# Mutating a minibinder against Spc25

The surface this binder covers on the kinetochore protein Spc25 (isoform X3, from Corvus) runs along a helix and across the neighboring strands. It is rich in phenylalanine and leucine, with charged residues around the rim. The 63-residue minibinder lays two helices and their connecting loop over it. All structures and outcomes here are computed predictions; nothing has been measured.

Target sequence: MSSAQTEDEITLFERDMKEFWIQFKITYSTEQINQTSALRDLCKETIEALSEKWSKKLKEEDLMIDKIQEYNNEIVQQSKYVAEKEEQLTEIKSKLNEEEEQQKNLTDSIQELKEELMKKMEIKSSKKEAAKEKVERVSKIKALFKERLGLEMRRIHDEQLQFIFRHIDHKDPDKPYMFTLSINDQGDYEVV

Starting binder: MKTKKEKKKEKIKEELPIYVSLILELVEDWAKEKGKPLSPKFKKAITKILSKFIYIRLSQILS

Folding the sequences together gives this model.
Amino acid sequence: MSSAQTEDEITLFERDMKEFWIQFKITYSTEQINQTSALRDLCKETIEALSEKWSKKLKEEDLMIDKIQEYNNEIVQQSKYVAEKEEQLTEIKSKLNEEEEQQKNLTDSIQELKEELMKKMEIKSSKKEAAKEKVERVSKIKALFKERLGLEMRRIHDEQLQFIFRHIDHKDPDKPYMFTLSINDQGDYEVV
Amino acid sequence: MKTKKEKKKEKIKEELPIYVSLILELVEDWAKEKGKPLSPKFKKAITKILSKFIYIRLSQILS
């Protein structure tokens, strides 16, 4: 009977199929593990990339905050500088007004002194002209008296007034007849 | 008609006071400078002296 030969063929077929299924399971399982591992690695890389990007944005945000603080400090410094310059400008305007008032007062004083000086000069000029006219009139009168009457009037040392008549004596026309007006020791006028 | 002598006297009467007055004006200016006015008595004395001499001179000129 060849039943032992038939059992051997069935046993070999079952063993070959069992090995095929084992190898198939190993191969399929290995590819599933590899695909899952590749997806996990890709997700990990993606998460790490996003985390790095997020960390970089946080650092940029911190730098911006620092920059804003610097600008705020500059604004405060500039505001202080502007306030200081405004105070200086107010001080200068006040001093300018004081100087303008002083200049006006001095100008008014100069004008008053100028007017007073002109008035005094006019009075002095008028007195000088009047004195000149009087001297000329007296000179003409003295010349007339000498020419027409032979009378000369002289001052002696600014103290005495002498009258000299000529042409009184027909025989000696050049003979002088004279008298002098003076102030005596008692303060009275006298003829000598 | 007036005589020559009467015209002469009349002209002396006109001119004499004028000359005396002018001289007295100068004497008063001199007295003013001395700070003391002329007394009427002194003025009268000067007038007499001046009138005498001026009368003589005018008589000679008008002759």

Each mutation is made in the binder, on the best design so far, which I call the template.

## Mutant 1: Phe42Met

Incorporating methionine in place of Phe42 is predicted to leave affinity about the same. From the second helix, either side chain rests against target Leu181, Tyr189, Glu190 and Val191, so a flexible hydrophobic chain seems able to replace the ring. The template keeps Phe42.

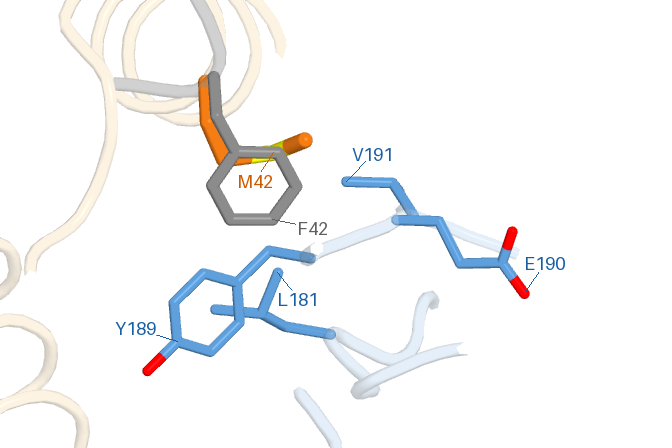
Methionine (orange) in place of Phe42 (gray), with target Leu181, Tyr189, Glu190 and Val191 in blue. These views use one predicted model apiece and draw its polar contacts as dashes; the text follows the consensus of the predictions, so the two can differ.

## Mutant 2: Trp30Phe

The variant with phenylalanine in place of Trp30 is expected to roughly match the template's affinity. This first-helix position still meets target Gln160, Leu161, Leu181 and Tyr189, trading Ser182 for Glu159. The smaller ring apparently covers enough of the patch, but Trp30 stays.

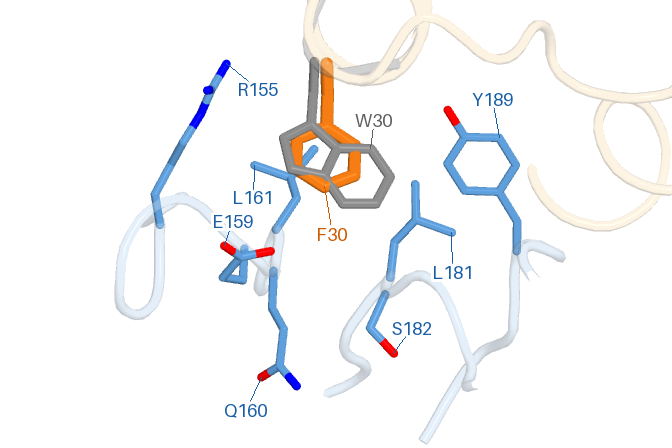
Phenylalanine in place of Trp30, among target residues including Gln160, Leu161, Leu181 and Tyr189.

## Mutant 3: Leu62Tyr

Here's my read on tyrosine in place of Leu62: a predicted gain in affinity. At the end of the second helix, leucine only grazes target Arg148, whereas tyrosine hydrogen-bonds to it. Its longer reach and polar tip probably explain the gain, despite some contacts lost elsewhere. Tyr62 joins the template.

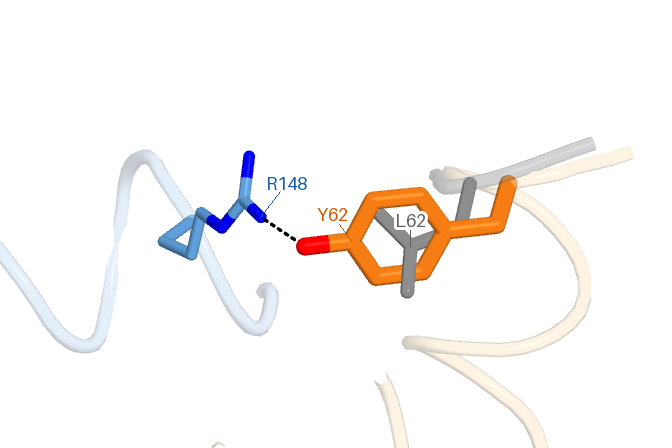
Tyrosine in place of Leu62, beside target Arg148.

## Mutant 4: Phe42Met

Introducing methionine in place of Phe42, now alongside Tyr62, leaves predicted affinity essentially unchanged. Methionine again covers the same target residues as the ring, while binder Val27 swaps target Leu181 for Leu161. The template is unaltered.

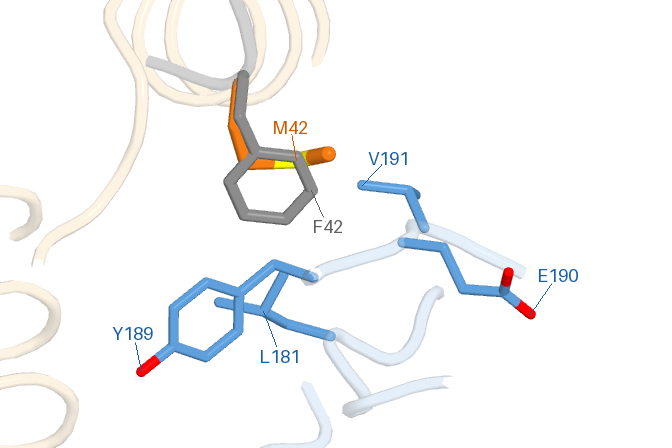
Methionine in place of Phe42, with target Leu181, Tyr189, Glu190 and Val191.

## Mutant 5: Phe53Leu

Taken on its own, leucine in place of Phe53 appears neutral for modelled binding. In the second helix, leucine holds on to target Phe165 and Phe179 but gives up Ile168 and Tyr177, suggesting that the ring's extra reach adds little. The template retains Phe53.

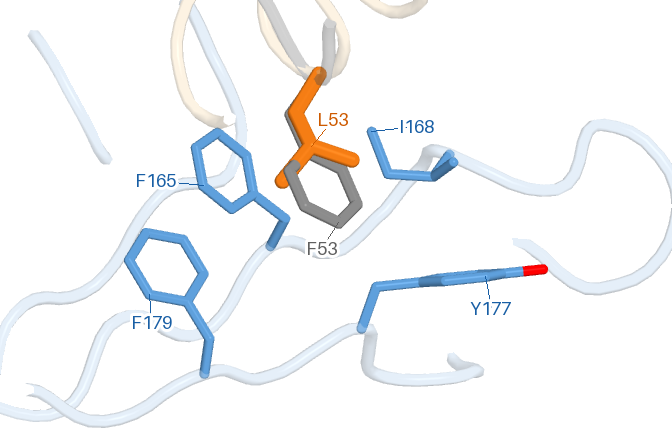
Leucine in place of Phe53, with target Phe165, Ile168, Tyr177 and Phe179.

## Mutant 6: Leu50Asn

Incorporating asparagine in place of Leu50 is predicted to boost affinity. The second-helix leucine lies against target Phe163, Phe165 and Phe179, while asparagine touches only Phe163. A polar amide is an odd match for these rings, and the local contacts don't explain the gain. Binder Leu22 and Leu26 now reach target Ile141, so the smaller residue may let the helices settle differently. Asn50 is carried forward.

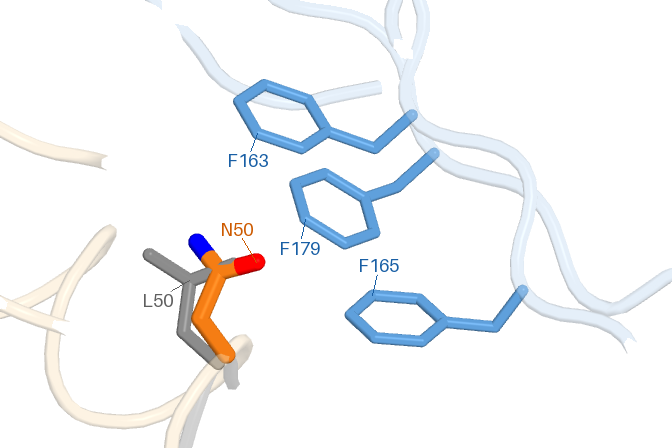
Asparagine in place of Leu50, with target Phe163, Phe165 and Phe179.

## Mutant 7: Ile46Leu

The variant with leucine in place of Ile46 is expected to bind about as well as the template. Both isomers lean on target Leu181 from the second helix, so where the side chain branches seems unimportant. Ile46 stays.

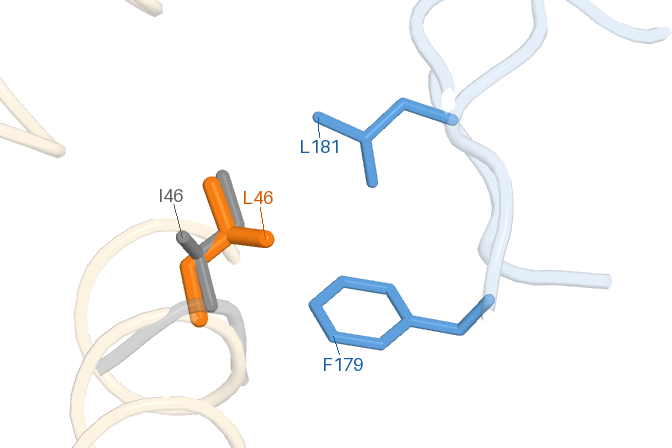
Leucine in place of Ile46, near target Phe179 and Leu181.

## Mutant 8: Phe42Met

My read on methionine in place of Phe42, with Asn50 now present: no real difference in predicted affinity. The position keeps its target partners, and although binder Ala31 loses its backbone hydrogen bond to target Tyr189, contacts gained elsewhere may compensate. Phe42 remains.

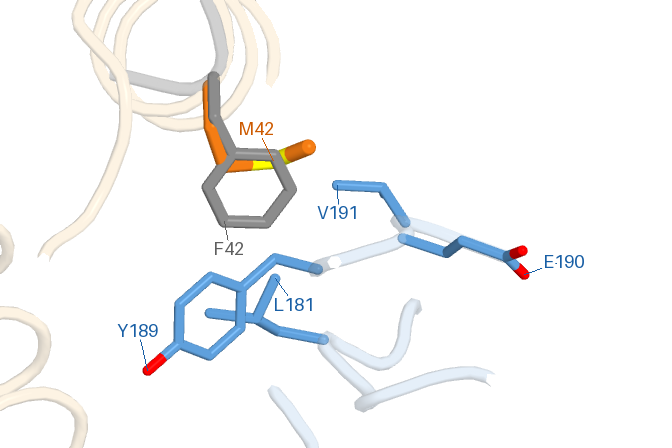
Methionine in place of Phe42, beside target Leu181, Tyr189, Glu190 and Val191.

## Mutant 9: Tyr55Phe

Introducing phenylalanine in place of Tyr55 leaves computed affinity about where it is. Neither ring makes lasting contact with the target from this second-helix position, so the hydroxyl presumably has no interface role to lose. The template keeps Tyr55.

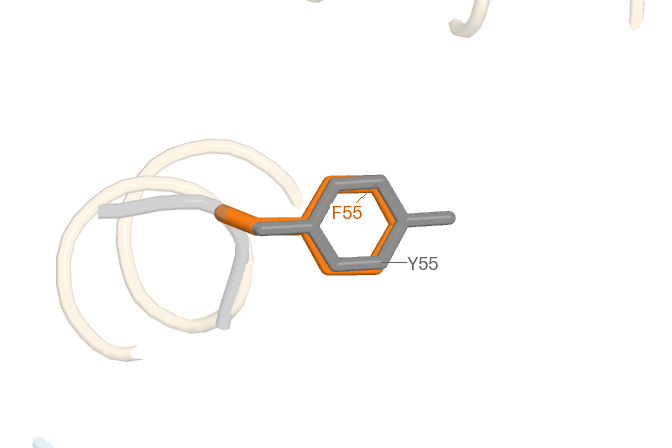
Phenylalanine in place of Tyr55, with no target residue close enough to draw.

## Mutant 10: Leu24Met

By itself, methionine in place of Leu24 looks neutral for predicted binding. Neither residue steadily engages the target from this spot on the first helix. Binder Asn50 picks up target Phe179 without evident benefit, and Leu24 stays.

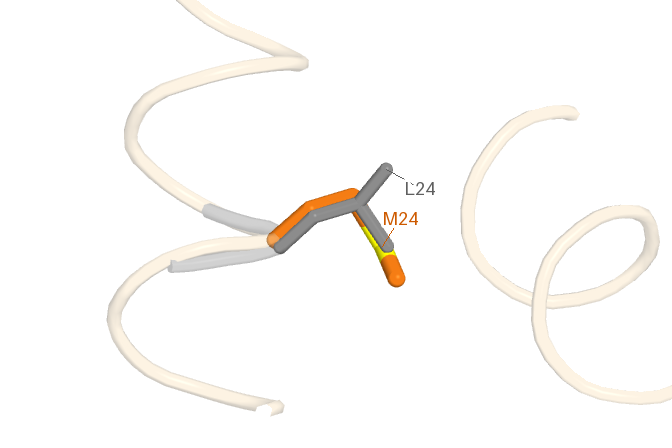
Methionine in place of Leu24, with no target residue near enough to show.

## Mutant 11: Thr47Ile

Incorporating isoleucine in place of Thr47 is not expected to alter affinity appreciably. This second-helix position has no stable target contact before or after, so the added hydrophobic surface probably finds nothing on Spc25 to cover. Thr47 is retained.

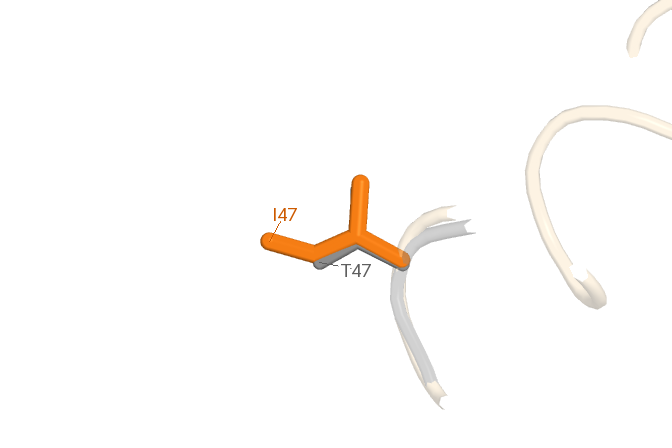
Isoleucine in place of Thr47, with no target residue within drawing range.

## Mutant 12: Trp30Ile

The variant with isoleucine in place of Trp30 is predicted to lose a great deal of affinity. Tryptophan spans target Gln160, Leu161, Leu181, Ser182 and Tyr189; isoleucine meets only Met153. The binder shifts on the target, and its Ile23 comes away from target Leu151 and Phe163. Since phenylalanine is tolerated at position 30, I infer that this patch needs a broad, flat ring that a short branched chain cannot mimic. Trp30 stays.

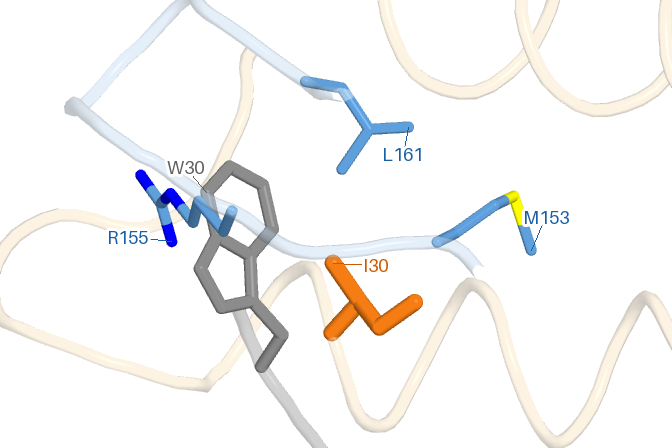
Isoleucine in place of Trp30, with the old binder overlaid on the new pose, near target Met153, Arg155 and Leu161.

## Mutant 13: Lys34Gln

Here's my read on glutamine in place of Lys34: probably no real change in modelled affinity. At the end of the first helix, glutamine preserves the hydrogen bond to the backbone of target Asp158 and the contact with Ile183, while letting go of Glu159. The positive charge seems dispensable, but the template keeps Lys34.

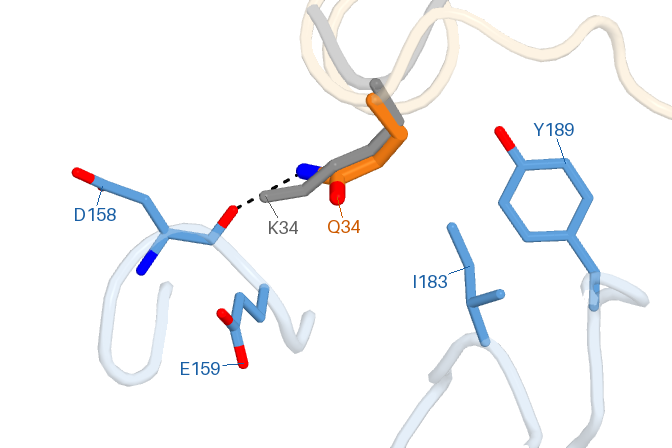
Glutamine in place of Lys34, with target Asp158, Glu159, Ile183 and Tyr189.

## Mutant 14: Gln60Met

Introducing methionine in place of Gln60 leaves predicted affinity much the same. Late in the second helix, glutamine hydrogen-bonds to the backbone of target His167 and Ile168 and touches His170. Methionine nestles against that same loop without the bonds, perhaps an even trade. Gln60 remains.

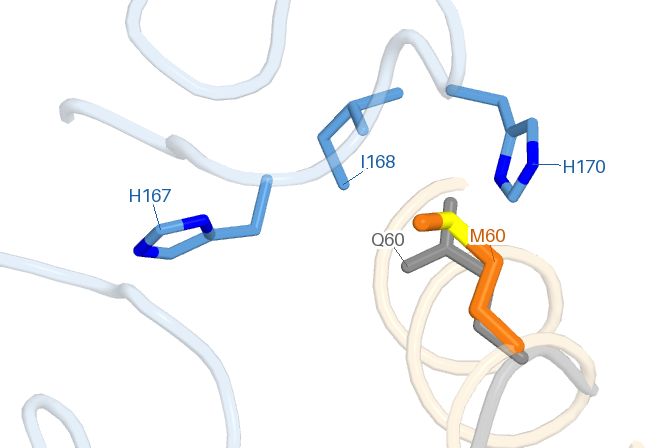
Methionine in place of Gln60, with target His167, Ile168 and His170.

## Mutant 15: Ile23Phe

Taken on its own, phenylalanine in place of Ile23 is predicted to disfavor binding. The first-helix isoleucine sits among target Phe145, Leu151 and Phe163, and the ring exchanges Leu151 for Phe179. Meanwhile binder Ile46, Asn50 and Phe53 lose target Leu181, Phe163 and Phe179, respectively, which suggests that the extra bulk crowds the second helix. Ile23 stays.

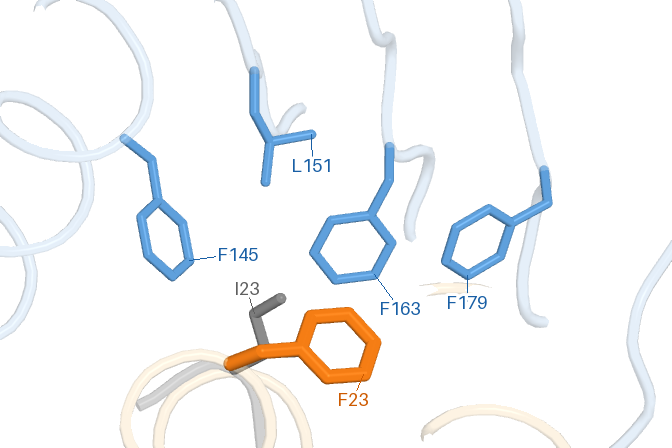
Phenylalanine in place of Ile23, with target Phe145, Leu151, Phe163 and Phe179.

## Mutant 16: Asn50Tyr

Incorporating tyrosine in place of Asn50 is expected to reduce affinity. Tyrosine reaches target Phe165 as well as Phe163, but binder Phe42 and Ile46 part from target Leu181, and binder Ile49 from target Val191. The ring may prop the helix away from the strands. Size would fit the whole series here, with asparagine ahead of both larger residues. The template keeps Asn50.

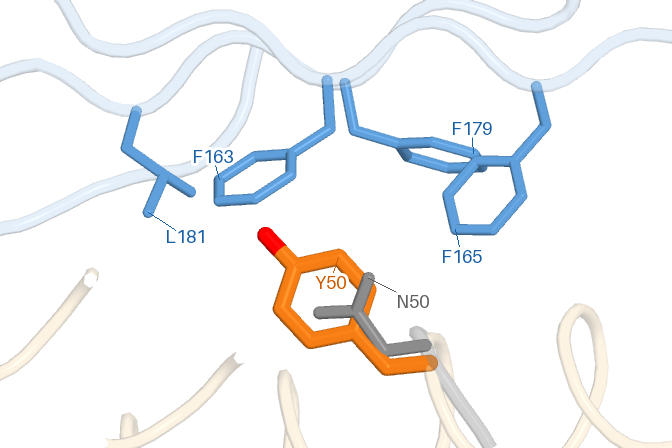
Tyrosine in place of Asn50, with target Phe163, Phe165, Phe179 and Leu181.

## Mutant 17: Ile23Trp

The variant with tryptophan in place of Ile23 is predicted to lose affinity. Like phenylalanine, it gains target Phe179 at the expense of Leu151, and binder Asn50 loses target Phe163. Binder Ile49 also leaves target Val191. An aromatic ring again seems too bulky for this site, and Ile23 is retained.

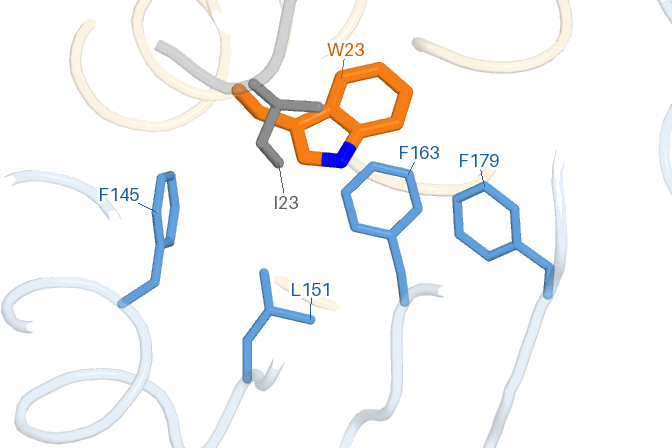
Tryptophan in place of Ile23, with target Phe145, Leu151, Phe163 and Phe179.

## What Spc25 wants from a binder

The best design carries tyrosine in place of Leu62 and asparagine in place of Leu50. It is predicted to bind far better than the starting binder, with a confidently modelled interface.

Final binder: MKTKKEKKKEKIKEELPIYVSLILELVEDWAKEKGKPLSPKFKKAITKINSKFIYIRLSQIYS

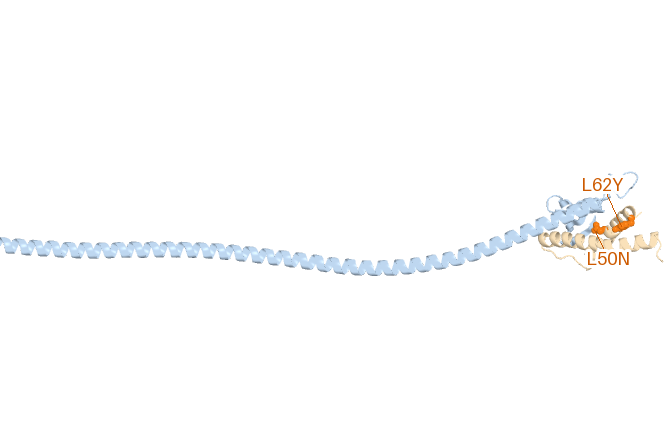
The final complex, with the target pale blue, the binder pale orange, and binder Asn50 and Tyr62 as orange spheres.

The predictions favor a hydrophobic face whose side chains are sized to fit. That means an aromatic ring at binder position 30, over target Leu161, Leu181 and Tyr189, and compact residues beside target Phe163: isoleucine at binder position 23 and asparagine at 50. Positions 42, 46 and 53 cover the target's strands and tolerate the hydrophobic replacements tried.

At the rim, they favor tyrosine at binder position 62, hydrogen-bonded to target Arg148. Binder Glu15, Glu25, Asp29 and Glu33 form salt bridges with target Arg148, Arg137, Lys134 and Arg155, respectively, though no mutant tests their value.

The mutations away from the interface, at binder positions 24, 47 and 55, bring no predicted benefit. The changes the predictions argue against are large rings at 23 or 50 and, above all, a short branched chain in place of the ring at 30.